The target is the cyanophycin synthase-like N-terminal domain-containing protein from the Telluria group.

Target sequence: MKIIDQRFISGQNRYSNRPCLLSILELDDAAASPADVRSTAAKLKGVLGNLPRLERLINVIGPVDADAAPAGHFQLARLIQAVTLELQRLAGSEVTVGFVGALPRMPGRYRLVLPYRMERIAAAAVKAALEVVNAVRAGRIVDLAAVMAQLRAAGERRVTARAAP

Starting minibinder sequence: MLEKLKKMSKEERKKFFRENPGAGYQVNDDIENNEELSDEEHMKKSDELIKIFFEVQELLDKEQ

The predicted pose of the binder on its target:
């Protein structure tokens, strides 16, 4: 899964009266099954702990009856959204809501639309959320402390001059 | 559920999302799972939902 386009959109725009980060996600051609999504969500809960937004999403995904079950690719995109929101919160940018939706006639592509407080934290959080979800799907161990250190470092970077000292 | 959200006041929406932290995911599922929507209708409904989400975020930001 990867980011294929990303844009900061200022001011009043088609999505809101406030600045937003638009990311276009491309998910793997391999269809994710409901079982794969539930397994990924359970692993994410184990890595990220008892995060309220992630826990709520897991409950919607897990206990949803078969007639209401969403497509697996979309649910992976929703996990990425949920992880991104929680990573921003943990990095000090309280962002409670966000949107992810399918791009019509573009299979496997989703738009992720997020409010933000700091551009560098928002961009780093989307990248980190993708890396976390990719890692847990691959059975790799995720070091949350290292992820958070990188996010905080991104937020602390200041642009004062381009010339090297 | 989108049409119900659109009829709520700003304070009602804020209270609704505070009391129902998964509600946005369910409304989005209703849009994404509706195979009867044209591409244009899908995008329009999604854009309306995005605007509601961002307004809720603004209201929550004012609460600190």
């Amino acid at each position: 899964m990867k980011i294929i386009d990303q844009r900061f959109i200022s001011g009043q725009n088609r999505y809101s009266n406030r600045p937003c980060l638009l990311s276009i996600l491309e998910l793997d051609d391999a269809a994710a099954s409901p079982a794969d999504v539930r397994s990924t969500a359970a692993k994410l809960k184990g890595v990220l702990g008892n995060l309220p937004r992630l826990e709520r999403l897991i409950n919607v995904i897990g206990p949803v009856d078969a007639d209401a079950a969403p497509a697996g690719h979309f649910q992976l995109a929703r996990l990425i959204q949920a992880v991104t929101l929680e990573l921003q919160r943990l990095a000090g940018s309280e962002v409670t809501v966000g949107f992810v939706g399918a791009l019509p006639r573009m299979p496997g592509r989703y738009r992720l639309v997020l409010p933000y407080r700091m551009e560098r934290i928002a961009a780093a959080a989307v990248k980190a959320a993708l890396e976390v979800v990719n890692a847990v799907r691959a059975g790799r161990i995720v070091d949350l402390a290292a992820v958070m250190a990188q996010l905080r470092a991104a937020g602390e970077r200041r642009v004062t001059a381009r010339a090297a000292p | 559920m989108l049409e119900k959200l659109k009829k709520m006041s700003k304070e009602e929406r804020k209270k609704f999302f505070r009391e129902n932290p998964g509600a946005g995911y369910q409304v989005n599922d209703d849009i994404e799972n509706n195979e009867e929507l044209s591409d244009e209708e899908h995008m329009k409904k999604s854009d309306e939902l995005i605007k509601i989400f961002f307004e809720v975020q603004e209201l929550l930001d004012k609460e600190q």

All structures and binding effects described here are predicted by computation, and none has been measured.

The first mutant combines the binder replacements E32K and F54Y and is computed to be strongly unfavorable relative to the starting design, which remains the parent. In the parent, E32 on helix 3 rests against target F74, G101 and A102 and hydrogen bonds to the A102 backbone, while F54 on helix 4 sits among target S16, R18, C20, V113, L114 and P115. The mutant cannot be placed reliably. Either the charge reversal or a hydroxyl added to a partly nonpolar site could be responsible.

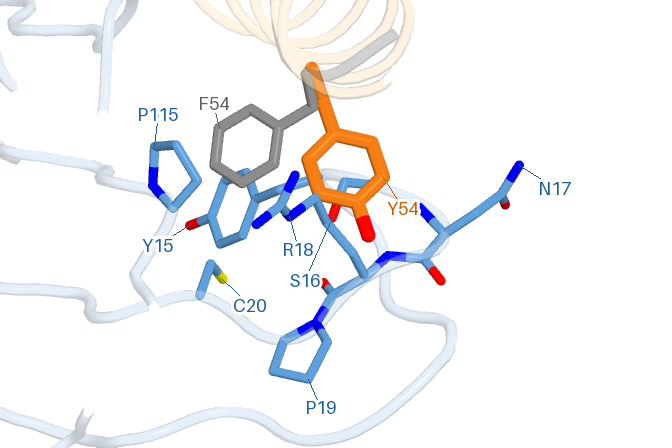
F54Y overlaid on the parent pose near target Y15, S16, C20 and P115, with the old side chain gray, the new one orange and target residues blue. Here and below, any dashes link polar atoms that lie close in one sampled model; the discussion ignores those that don't recur across predictions.

F53I, on helix 4, is computed to be neutral and is not adopted. Isoleucine covers target V97, G98 and F99 just as phenylalanine does, suggesting that contact with this strand does not require an aromatic ring.

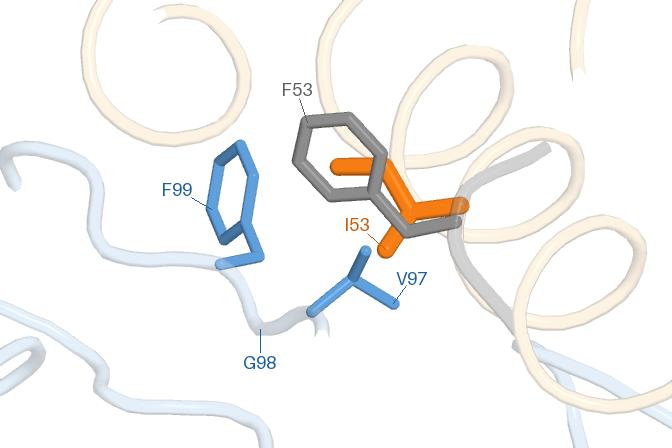
F53I beside target V97, G98 and F99.

Pairing F53Y with F54K is computed to be highly unfavorable. No dependable binding mode emerges, so the new contacts are unknown. Lysine would bring a charge to where the F54 ring meets target C20, V113 and P115, a plausible cost that cannot be separated from the effect of F53Y.

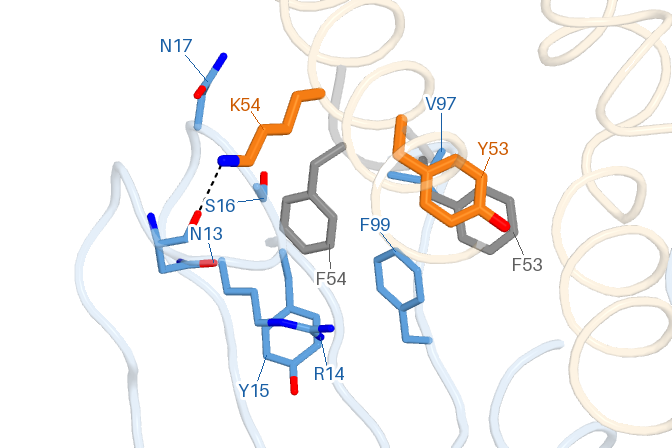
F54K and F53Y with target R14, Y15, S16, V97 and F99.

The triple mutant S46Y, I50W and F53Y is computed to be strongly unfavorable. All the replaced residues touch target F99 in the parent, and I50 also meets target Y15 and V113. Enlarging them together may overcrowd this face of helix 4, although the mutant's placement is too uncertain to confirm that.

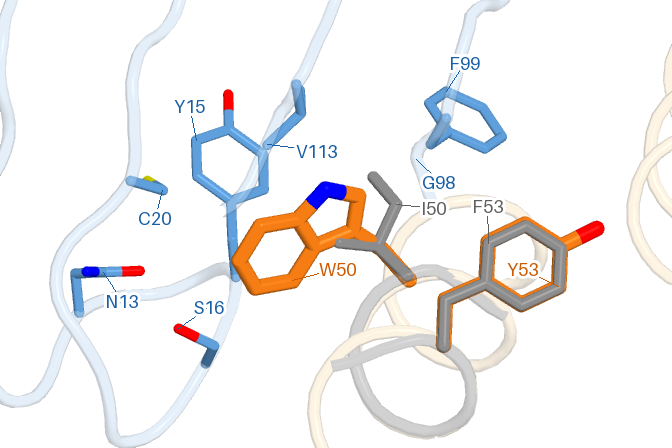
I50W and F53Y superimposed on the parent pose, with target Y15, G98, F99 and V113.

Y25W together with D39E is computed to be favorable, and this mutant becomes the parent. On helix 3, Y25 lies against target L57 and R78. The larger tryptophan keeps R78, extends across target I61 to V64 and hydrogen bonds to the I61 backbone. On helix 4, E39 preserves the aspartate's contact with target P104 and its salt bridge to target R105. The visible change is greater at position 25, but either replacement could supply the benefit.

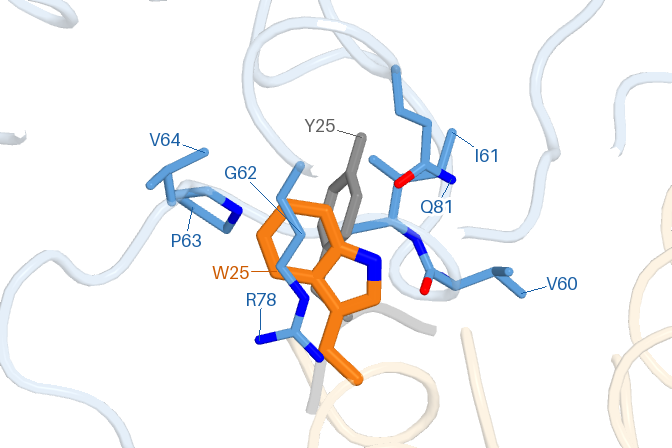
Y25W with target V60 to V64, R78 and Q81.

The combination of E32T and M43D is computed to be very unfavorable. Threonine loses the glutamate's hydrogen bond and its packing against target P70, F74 and G101, and only grazes A102. On helix 4, M43 lies against target P104 and R111, whereas aspartate scarcely reaches R111. Both new side chains appear too short, even though aspartate complements the arginine's charge.

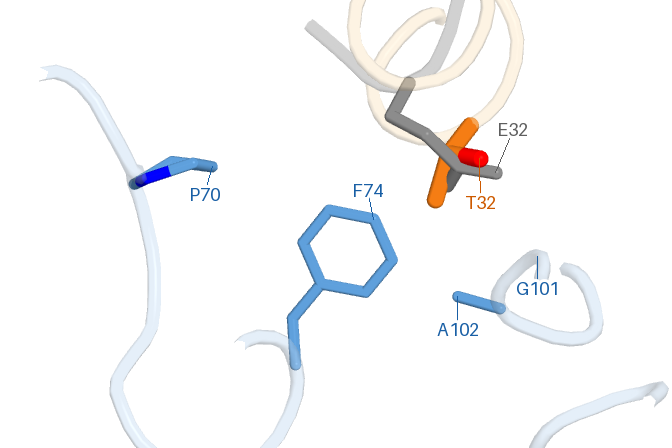
E32T with target P70, F74, G101 and A102.

A23V, on helix 3, is computed to be unfavorable. Neither residue makes a persistent target contact, so the effect is probably indirect. The branched valine suits a helix less well than alanine and may disturb its neighbors, consistent with binder W25 losing target G62 and V64 and binder E32 losing target P70.

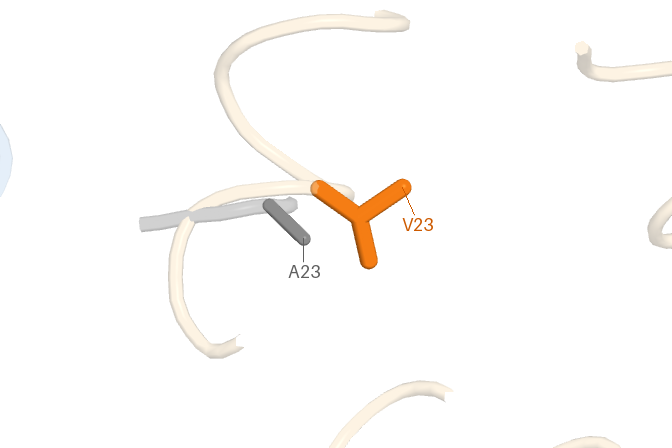
A23V, with no target residue near enough to be drawn.

The mutant carrying F54W and D61W is computed to be strongly unfavorable. In the parent, F54 fits against target S16, C20 and V113 to P115, and D61, farther along helix 4, forms salt bridges with target R18 and R117. No reliable complex is obtained. Tryptophan may be too bulky at position 54, and it cannot preserve the ionic pairing at position 61.

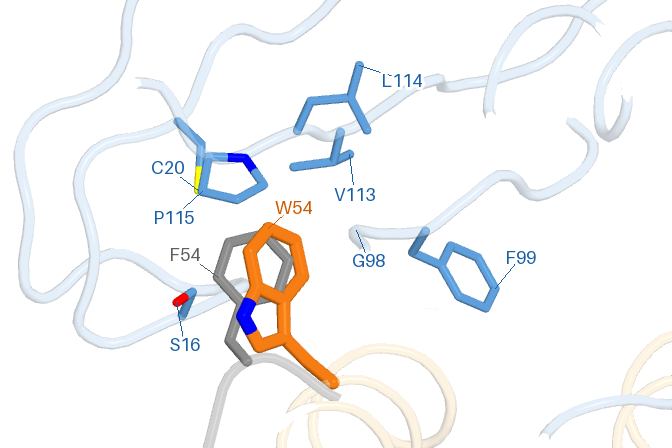
F54W with target S16, C20, F99, V113 and P115.

E32K with M43V is computed to be highly unfavorable. The mutant has no well-defined position on the target, leaving only the parent's contacts as a guide. A lysine side chain cannot accept a hydrogen bond from the target A102 backbone as glutamate can, and valine probably lacks methionine's reach toward target P104 and R111.

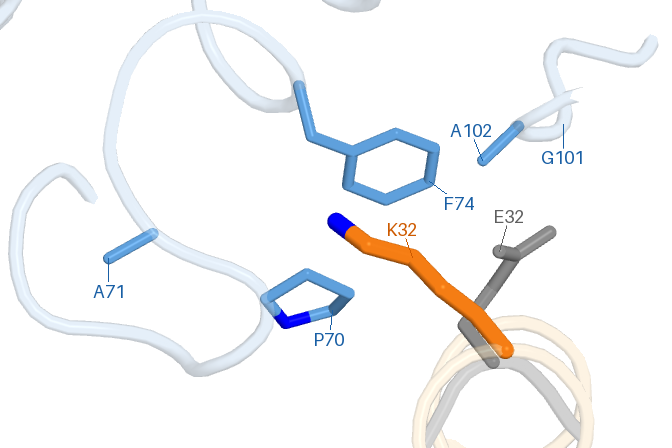
E32K overlaid on the parent pose, with target P70, F74, G101 and A102.

On helix 3, the replacement N33R is computed to be unfavorable. Asparagine rests against target A69, while arginine merely brushes target D67 and A68 and forms no salt bridge with the aspartate. Binder W25 and E32 also lose target V64 and P70, respectively, so the longer side chain may unsettle the helix against this surface.

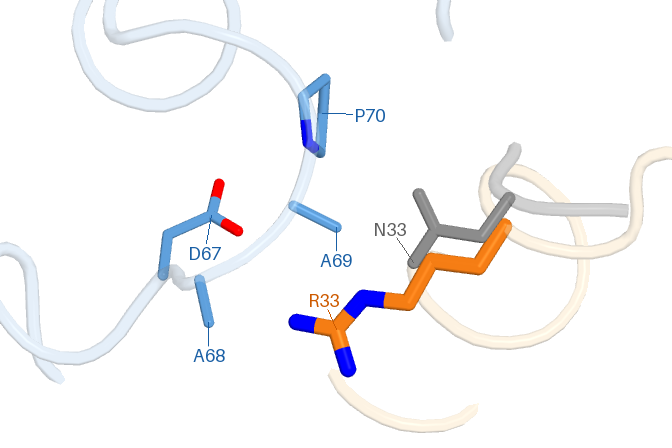
N33R beside target D67, A68, A69 and P70.

K51Y, on helix 4, is computed to be favorable and joins Y25W and D39E in the parent. Lysine contacts target Y15, and tyrosine contacts both Y15 and S16, probably offering this loop a broader packing surface. The binder also repositions: its M43 gains target L103, its S46 hydrogen bonds to target R111 and its D47 packs against target R14, while W25 gives up some contact. Part of the benefit may lie in this rearrangement.

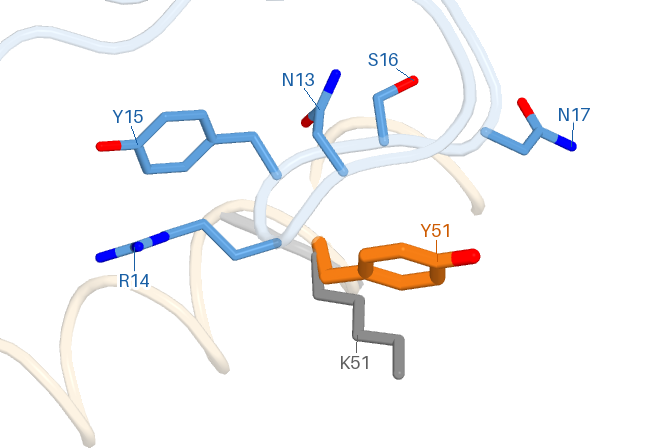
K51Y with target N13, R14, Y15, S16 and N17.

Together, K14M, H42F and F53E are computed to be unfavorable. Position 14, on helix 2, has no lasting target contact in either form, and position 42, on helix 4, meets target P104 with either ring. F53, now against target N59, V60 and F99, gives way to a glutamate that touches target V97 and hydrogen bonds to the G98 backbone. The binder shifts and loses its recently gained contact with target L103 and the hydrogen bond from S46 to target R111. No single replacement can be assigned the cost.

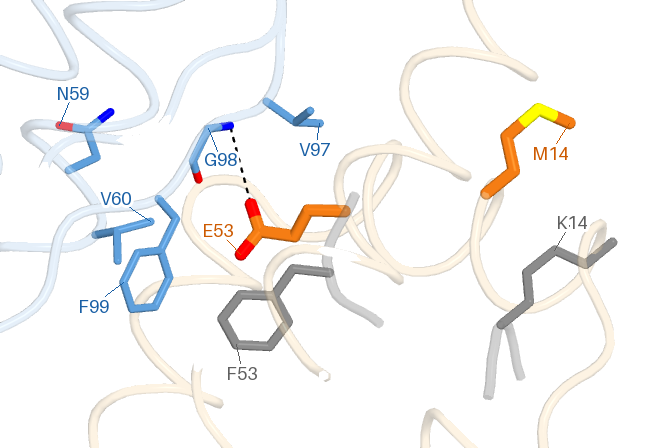
F53E and K14M, with target N59, V60, V97, G98 and F99.

W25Y combined with H42F is computed to be unfavorable. In the parent, W25 touches only target I61, whereas tyrosine, in a shifted complex, meets target R53, R56, L57, R78, Q81 and A82. F42 keeps target P104 and adds A102. However, binder M43, S46 and D47 lose the contacts that came with K51Y, so wider packing by helix 3 may come at the expense of helix 4.

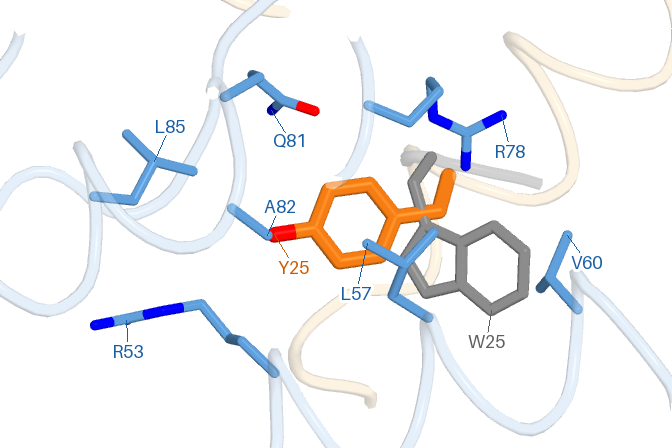
W25Y, with the parent superimposed on the mutant pose, near target R53, L57, R78, Q81 and A82.

The mutant with W25Y, F53E and V56T is computed to be favorable and becomes the parent. The binder moves again, and Y25 exchanges target I61 for L57, V60 and R78, with its backbone hydrogen bonding to R78. E53 gives up the phenylalanine's packing and only skims target V97 and F99, while position 56 on helix 4 has no stable contact before or after. Binder N28 gains a hydrogen bond to the target V100 backbone, and binder Q57 packs against target T96, which may help. W25Y and F53E each also occur in an unfavorable mutant containing H42F, casting suspicion on that replacement without isolating it.

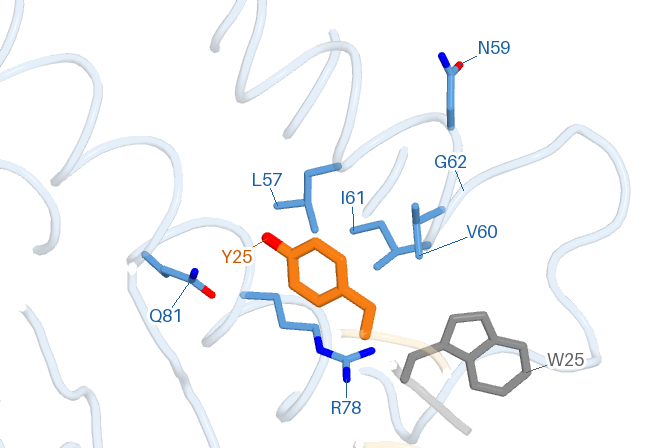
W25Y with target L57, V60, I61, R78 and Q81.

D61R is computed to be neutral, and the parent is retained. Aspartate here touches and hydrogen bonds to target T96. Arginine keeps only the packing and brings a positive charge near target R117. A new salt bridge between binder E58 and target R18 may offset these costs.

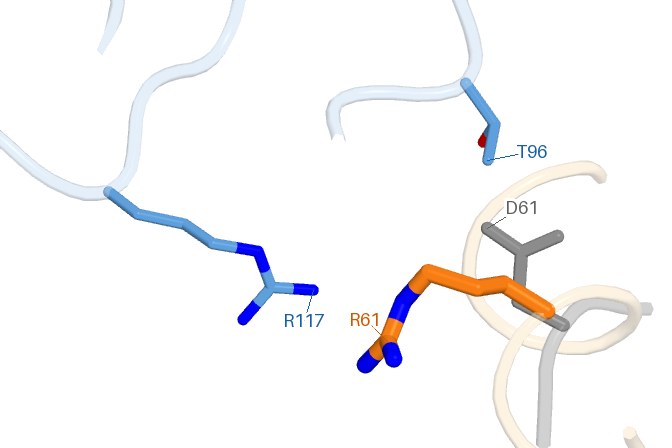
D61R beside target T96 and R117.

D61M is computed to be neither favorable nor unfavorable and is not carried forward. Methionine stays against target T96 without the hydrogen bond, and binder E58 again pairs with target R18. Acidic, basic and nonpolar residues thus fare similarly at this end of helix 4.

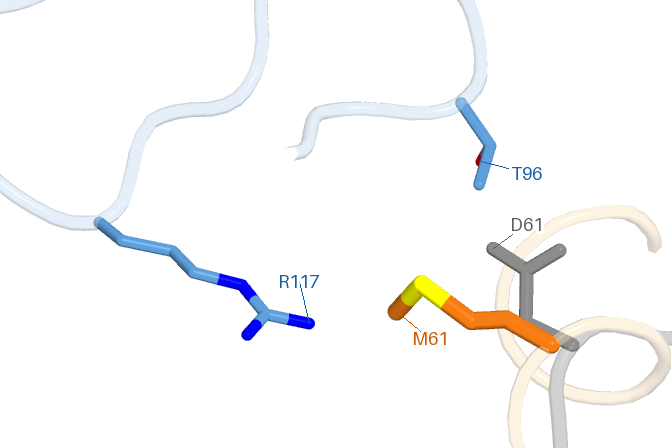
D61M beside target T96 and R117.

The best design overall carries D39E, K51Y, F53E and V56T, with position 25 restored to tyrosine, and is computed to be strongly favorable relative to the start.

Final sequence: MLEKLKKMSKEERKKFFRENPGAGYQVNDDIENNEELSEEEHMKKSDELIYIEFETQELLDKEQ

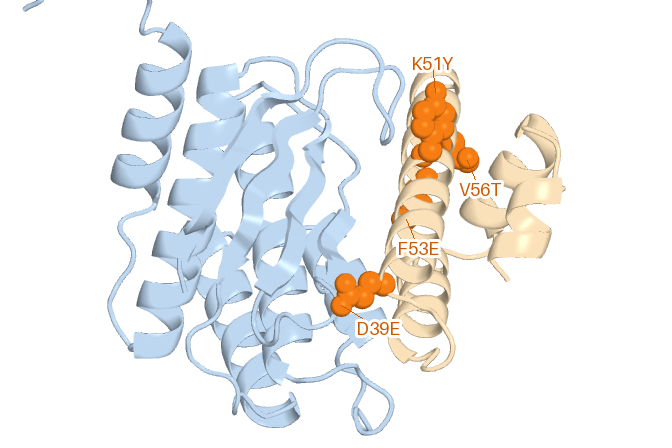
The final complex, with the target pale blue, the binder pale orange and the side chains that differ from the start as orange spheres.

The predictions favor a binder that lays helices 3 and 4 across the target surface around F99. On helix 4, they favor a nonpolar core of I50 against target Y15 and F99 and of F54 against target C20, F99, V113 and P115. Tyrosine at position 51, facing target Y15 and S16, is the only replacement computed to help on its own. Around this core, acidic residues at 39 and 47 pair with target R105 and with R14 and R111, respectively, while H42 and the long M43 cover target P104 and Q57 meets target T96 and V97. On helix 3, the preferred pattern is an aromatic residue at 25, D29 paired with target R78, and N28 and E32 hydrogen bonding to the backbone of target V100 and A102.

Binder positions 53 and 61 appear to accept varied chemistry. The predictions argue against valine at 23 and arginine at 33. With less certainty, because the replacements occur only in combination, they also disfavor shortening E32 or reversing its charge, shortening M43, making F54 larger or more polar, crowding positions 46 and 50 with large rings, and placing phenylalanine at 42.